# Fitting an antibody to an acidic carrier domain

How does an antibody grip a small greasy patch ringed by negative charge? It has to cover the hydrophobic side chains, find hydrogen-bond partners for the serines beside them, and live with the surrounding glutamates. That is the problem posed by a largely helical site on our target, a carrier domain-containing protein from Actinomycetes.

Here is the target: MHAEDARAELRQQIFSLLTEVAGGVLENQTIEADTEFPETGMSSIEYLALIEKIETKLDVFIDLEENEDLTTVDKFCDYLLEQVPSA

And here is our starting antibody Fv: VH: EVQLVQSGAEVKKPGSSVKVSCKASGGSLTNIEISWVRQAPGQGLEWMGAIGLKSGTANYAQKFQGRVTITADESTSTAYMELSSLRSEDTAVYYCARQFFLLLALQYWGQGTLVTVSS VL: NFMLTQPHSVSESPGKTVTISCTRSSGSFSKEGVQWYQQRPGSAPTTVIYENNKRPSGVPDRFSGSIDSSSNSASLTISGLKTEDEADYYCQSADFSANYLVFGGGTKLTVL

In silico complex, binder last:
Amino acid sequence: MHAEDARAELRQQIFSLLTEVAGGVLENQTIEADTEFPETGMSSIEYLALIEKIETKLDVFIDLEENEDLTTVDKFCDYLLEQVPSA
Amino acid sequence: EVQLVQSGAEVKKPGSSVKVSCKASGGSLTNIEISWVRQAPGQGLEWMGAIGLKSGTANYAQKFQGRVTITADESTSTAYMELSSLRSEDTAVYYCARQFFLLLALQYWGQGTLVTVSS
Amino acid sequence: NFMLTQPHSVSESPGKTVTISCTRSSGSFSKEGVQWYQQRPGSAPTTVIYENNKRPSGVPDRFSGSIDSSSNSASLTISGLKTEDEADYYCQSADFSANYLVFGGGTKLTVL
Repeated sequence: MHAEDARAELRQQIFSLLTEVAGGVLENQTIEADTEFPETGMSSIEYLALIEKIETKLDVFIDLEENEDLTTVDKFCDYLLEQVPSA
Repeated sequence: EVQLVQSGAEVKKPGSSVKVSCKASGGSLTNIEISWVRQAPGQGLEWMGAIGLKSGTANYAQKFQGRVTITADESTSTAYMELSSLRSEDTAVYYCARQFFLLLALQYWGQGTLVTVSS
Repeated sequence: NFMLTQPHSVSESPGKTVTISCTRSSGSFSKEGVQWYQQRPGSAPTTVIYENNKRPSGVPDRFSGSIDSSSNSASLTISGLKTEDEADYYCQSADFSANYLVFGGGTKLTVL
């Protein structure tokens, strides 16, 4: 899988999870990959639910003490692509 | 320094409403969430709901849905909690508390507002 | 919705160790976390443990927290008990699906 395809697939997965945890809050908005989550009305509870969903779906651990700035879809993609070894 | 300052104590009659304010100051005011927690005399802590100060988006505990309205005025960094159809069992100290965006801990608390509902 | 169950009271002598339990009726502390608050009479609560086992700045290291996934429980442990530790203690967790914070009923700690 090429790097551009992996990023696009990951972006779509993260958007799907974002809709799952915060769909009601976000349904009246256009969310871009660079949209800051706190500005959308997303709560801290919803954000941490998103983290849990990502960890479960992708079988990864996200250390929030080291990653306090994971506040957009693009930032998640950047971080997660660094964590997944090339197959 | 982060501070949360609440409005003063109130005495209310059954069936009326009360609106308590909570002004946040100090520290970074970016991504502030304010929770409302009450404590009846001799009882435990009970979460009522929360609001993002910038977004104005609130969420509520099911027990209070329909009776509580939480609002915010970003320009004054103030959150408000209004509880309607007051009953004697609503007598409590009402606290506001600040959540950090990435944490579920209520780290900074207001001084509390005693609301007494008596006939 | 789930409940957090705490013992109503616990007591222990100065210098000893006490553990306050918090049992979650459903869901998981490993996913939704636990916070612990200390409340002295007439005062607002203060955080002594967050994210299961972390201490805020200024909280003595004799306060510690843990979770046990097999029993779906959390524990606040206070070693080297001092009379100033006499207070009410509350556990708190979140319900991610319902977008709520949930408190336990509280435990009164008496230091004899």

All structures and binding effects here are computed, and none has been tested by experiment. Numbering runs sequentially along each chain, and antibody residues are marked heavy or light. Each trial mutates the reference, meaning the best design so far.

## 1. Heavy E33Q

We begin in CDR-H1, where heavy E33 rests against target S43 and S44 and hydrogen-bonds to both the side chain and backbone of S44. Incorporating E33Q is predicted to reduce affinity. The variant has no reliably modeled pose, but an amide is probably a weaker acceptor for those bonds than a carboxylate.

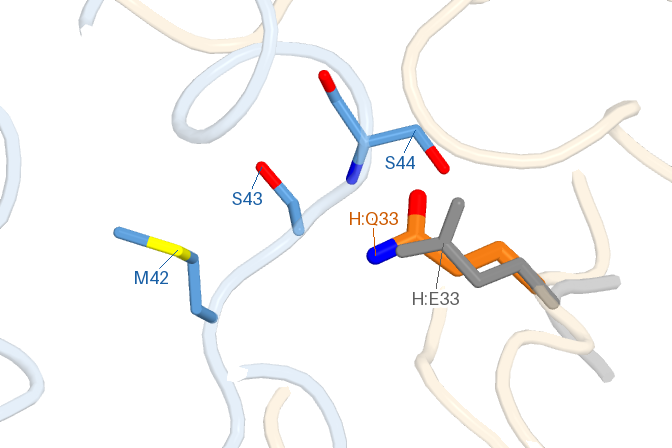
Heavy E33Q is laid onto the reference pose, with the old side chain gray, the new one orange, and target M42, S43 and S44 blue. Here and below, any dashes link polar atoms that lie close in one sampled model; a bond that most other predictions lack is treated as absent in the text.

## 2. Heavy E33D

Now we keep the charge and shorten the side chain that reaches target S44. Applied to this binder, heavy E33D is predicted to be highly detrimental to binding. No dependable pose emerges. Presumably a carboxylate held one carbon short cannot make the same pair of hydrogen bonds.

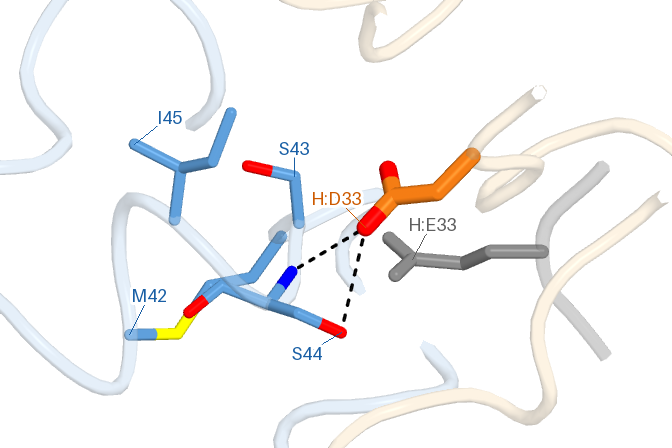
Heavy E33D is shown with target M42, S43, S44 and I45.

## 3. Light N99R

Over in CDR-L3, light N99 hydrogen-bonds to target S43 and lies against E46. The thing to know about N99R is that it weakens the modeled interaction. We might expect arginine to welcome a nearby glutamate, but its length may be hard to accommodate. With the pose uncertain, that remains a guess.

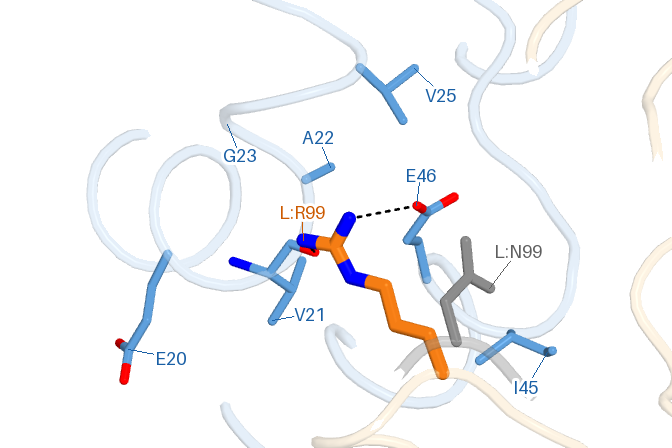
Light N99R is shown with target residues including E20, V21, I45 and E46.

## 4. Light F96Y

In the same loop, light F96 covers target I45, L48 and A49, and tyrosine adds just a hydroxyl. Our calculations indicate that F96Y strongly disfavors complex formation. We get no trustworthy pose, but this nonpolar stretch of helix probably offers a buried hydroxyl nothing to replace the water it loses.

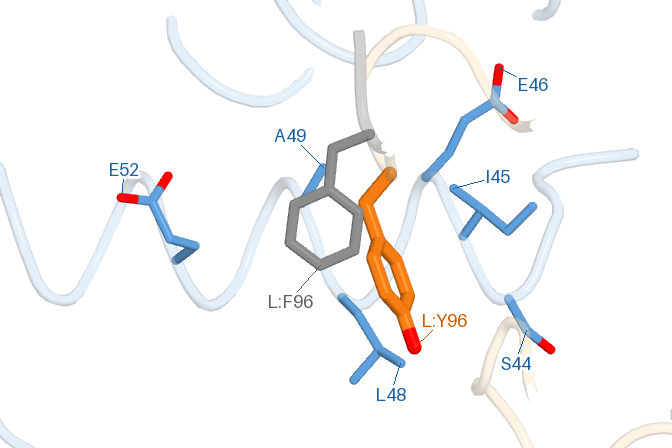
Light F96Y is laid onto the reference pose beside target I45, L48, A49 and E52.

## 5. Heavy F101L

In CDR-H3, heavy F101 touches target P38, S44 and Y47, and its backbone hydrogen-bonds to S44. Incorporating F101L is expected to leave affinity about the same, so the reference stays. Leucine retains only the Y47 contact, and the contacts alone do not explain why the losses cost so little.

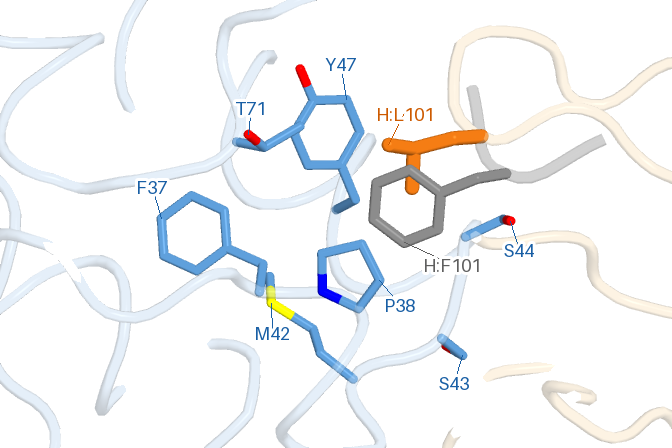
Heavy F101L is shown with target residues including P38, S44 and Y47.

## 6. Light N99D

We return to light N99, between target S43 and E46, with an acid of nearly the same shape. Here N99D is predicted to be detrimental to binding. The complex cannot be placed with confidence, though repulsion from target E46 is a plausible cause.

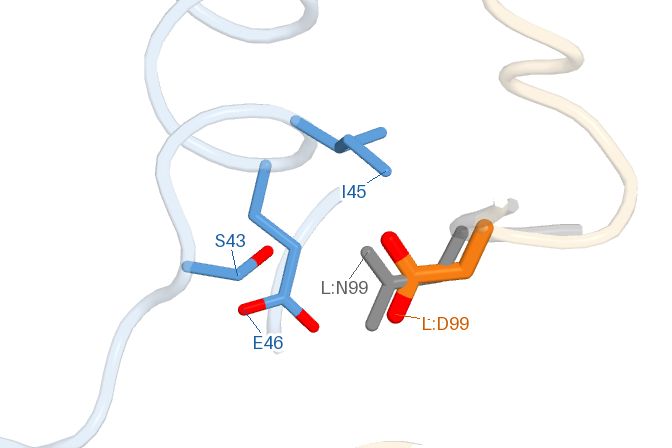
Light N99D is shown with target S43, I45 and E46.

## 7. Light F96D

This mutation trades the ring lying over target I45, L48 and A49 for a small acid. The thing to know about light F96D is that it greatly weakens the predicted interaction. No clear pose results. As with tyrosine, we are likely paying for polarity on a hydrophobic patch, and now the ring's packing is gone too.

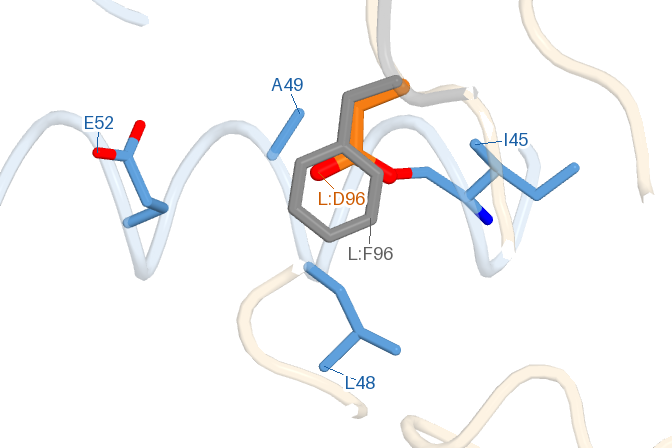
Light F96D is laid onto the reference pose beside target I45, L48, A49 and E52.

## 8. Heavy E33H

Next, an imidazole replaces the carboxylate that bonds to target S44. Our calculations indicate that heavy E33H disfavors complex formation, again without a settled pose. Taken together, glutamine, aspartate and histidine suggest that this position needs both the reach and the charge of glutamate.

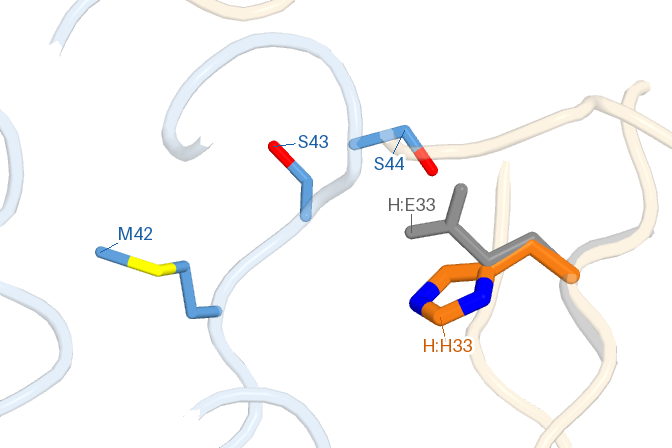
Heavy E33H is laid onto the reference pose beside target M42, S43 and S44.

## 9. Light N99I

Suppose light N99, the hydrogen-bond partner of target S43, becomes nonpolar. Incorporating N99I is predicted to make little difference to affinity, and we keep asparagine. Isoleucine loses that bond but leans on target I45 and E46, while a backbone bond to target S44 shifts from heavy F101 to heavy L102. The added packing may offset the loss.

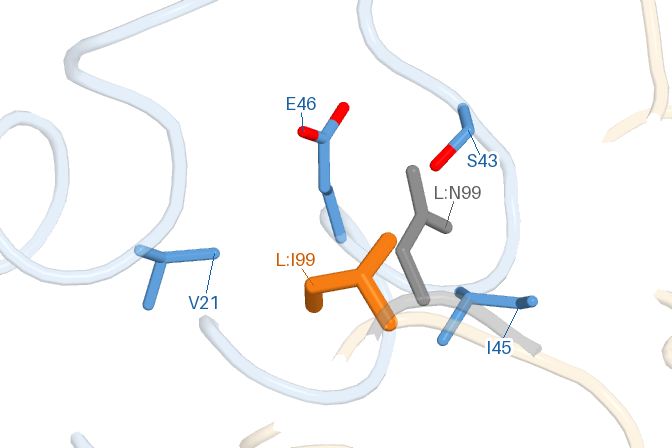
Light N99I is shown with target V21, S43, I45 and E46.

## 10. Heavy N59D

Heavy N59, in CDR-H2, only grazes target I45. Applied to this binder, N59D is predicted to be severely detrimental to binding. There is no reliable pose, and so faint a contact cannot explain the effect. Perhaps the new charge sits too near target E46, or is costly to shield from water.

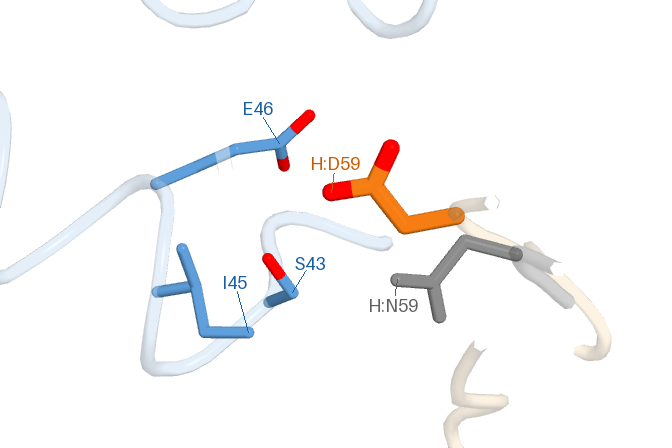
Heavy N59D is shown with target S43, I45 and E46.

## 11. Light S30G

Light S30, in CDR-L1, makes no lasting contact with the target. The thing to know about S30G is that it strengthens the modeled interaction, and this variant becomes the reference.

Glycine itself merely brushes target E52. But its neighbor, light K31, gains contacts with target I51 and E55 and a backbone hydrogen bond to E52, while light N99 loses touch with target E46. Glycine's backbone freedom probably lets the loop settle its lysine against the acidic helix.

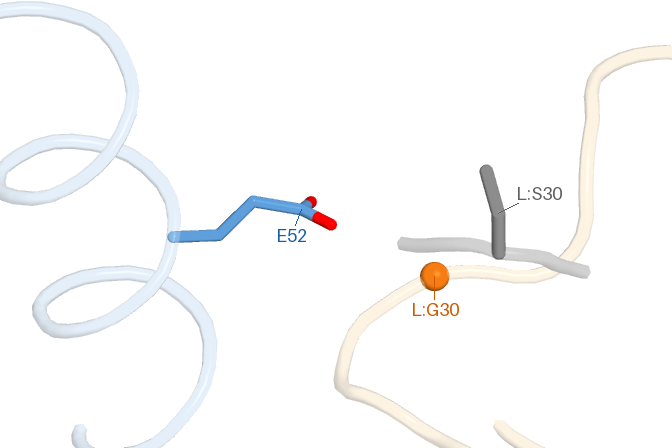
Light S30G is shown with target E52.

## 12. Heavy T57L

Back in CDR-H2, heavy T57 sits against G41 in a target loop. Our calculations indicate that T57L disfavors complex formation. Leucine contacts target V25 instead, which suggests that the larger side chain cannot nestle against the glycine as threonine does.

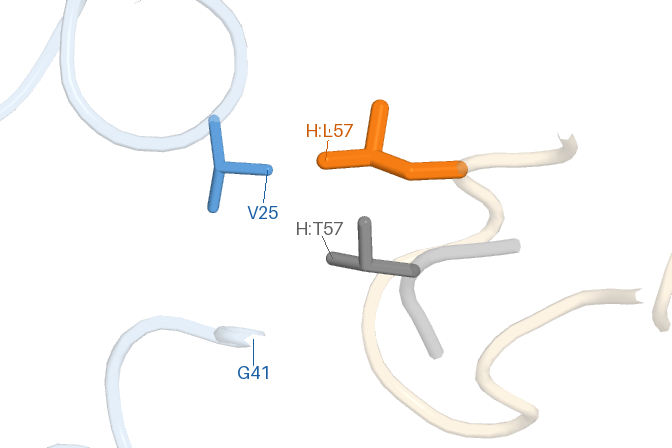
Heavy T57L is shown with target V25 and G41.

## 13. Light N99Q

Light N99 still hydrogen-bonds to target S43, and glutamine carries the same amide one carbon farther out. Incorporating N99Q is expected to reduce affinity. Glutamine touches target I45 and E46 but misses the bond. Isoleucine made a similar trade on the earlier reference without penalty, perhaps because it has no polar group to leave unsatisfied.

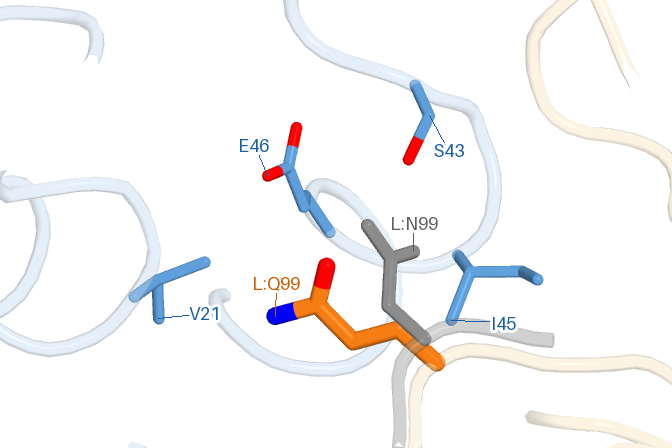
Light N99Q is shown with target V21, S43, I45 and E46.

## 14. Heavy L102G

In CDR-H3, heavy L102 contacts target Y47, E68 and T71, and glycine removes its side chain entirely. Applied to this binder, L102G is predicted to be beneficial for binding, so it joins light S30G in the reference.

The leucine contacts give way to a backbone hydrogen bond with target S44. Across the interface, light A94 now meets target I45, and light N99 both touches and hydrogen-bonds to target E46. A smaller, more flexible residue may let both chains seat more closely.

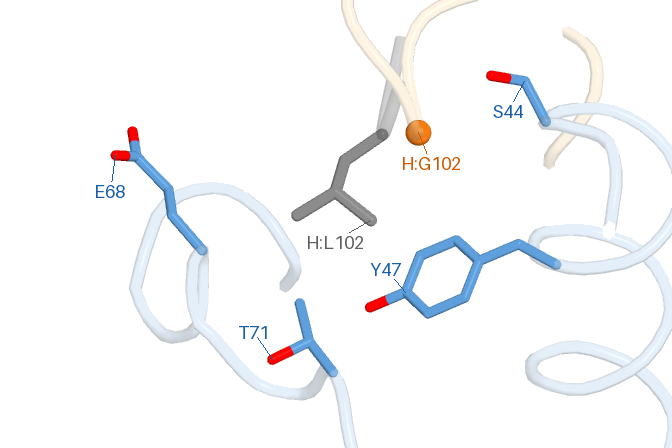
Heavy L102G is shown with target S44, Y47, E68 and T71.

## 15. Heavy F101L

We revisit heavy F101L in the present reference, where phenylalanine contacts target F37, P38, M42, S43, S44 and Y47. The thing to know this time is that the mutation weakens the predicted interaction.

Leucine holds only target P38 and Y47. Heavy F100 gains a backbone bond to target S44, but light A94 leaves target I45 and light N99 loses its bond to target E46. The mutation was neutral earlier, so the ring seems to matter once it is more fully engaged.

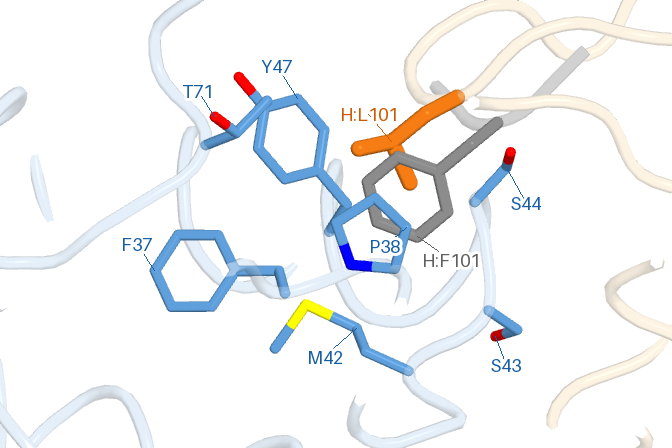
Heavy F101L is shown with target residues including F37, P38, M42 and Y47.

## 16. Light Y100A

Light Y100, in CDR-L3, makes only glancing contact with target I45. Our calculations indicate that Y100A favors complex formation, and we carry it into the reference. Alanine touches I45 just as faintly, so the contacts offer no explanation. Removing bulk might ease the loop's fit.

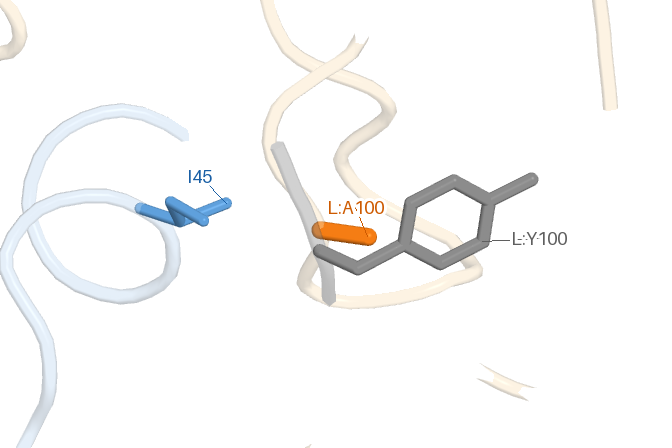
Light Y100A is shown with target I45.

## What this target wants

The best design combines light S30G, heavy L102G and light Y100A, and its predicted binding ranks far above that of the start, with a confidently modeled interface.

Here is its sequence: VH: EVQLVQSGAEVKKPGSSVKVSCKASGGSLTNIEISWVRQAPGQGLEWMGAIGLKSGTANYAQKFQGRVTITADESTSTAYMELSSLRSEDTAVYYCARQFFGLLALQYWGQGTLVTVSS VL: NFMLTQPHSVSESPGKTVTISCTRSSGSFGKEGVQWYQQRPGSAPTTVIYENNKRPSGVPDRFSGSIDSSSNSASLTISGLKTEDEADYYCQSADFSANALVFGGGTKLTVL

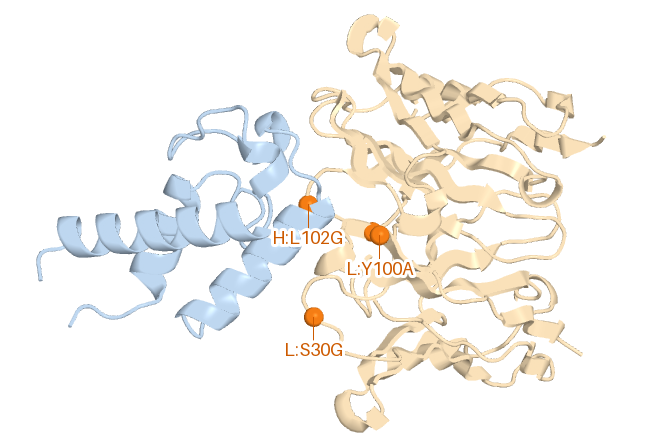
The whole final complex is shown with the target pale blue, the antibody pale orange, and side chains that differ from the start as orange spheres.

The predictions favor precise hydrogen bonding around the target's serines. Target S44 takes a glutamate at heavy 33 and the backbone of a glycine at heavy 102. Target S43 and E46 pair with asparagine at light 99, although isoleucine was tolerated in the starting design.

They also favor nonpolar cover nearby: phenylalanine at light 96 over target I45, L48 and A49, and phenylalanine at heavy 101 against target F37, P38, M42 and Y47. Heavy L104 and light L101 add packing on target I45, though neither was varied. Around these contacts, small residues do well: threonine at heavy 57, alanine at light 100, and glycine at light 30, beside the lysine that forms a salt bridge with target E55 in the final model.

What the predictions tell us to avoid is a polar group at light 96, a new acid at heavy 59 or light 99, a long polar side chain at light 99, and any loss of reach or charge at heavy 33.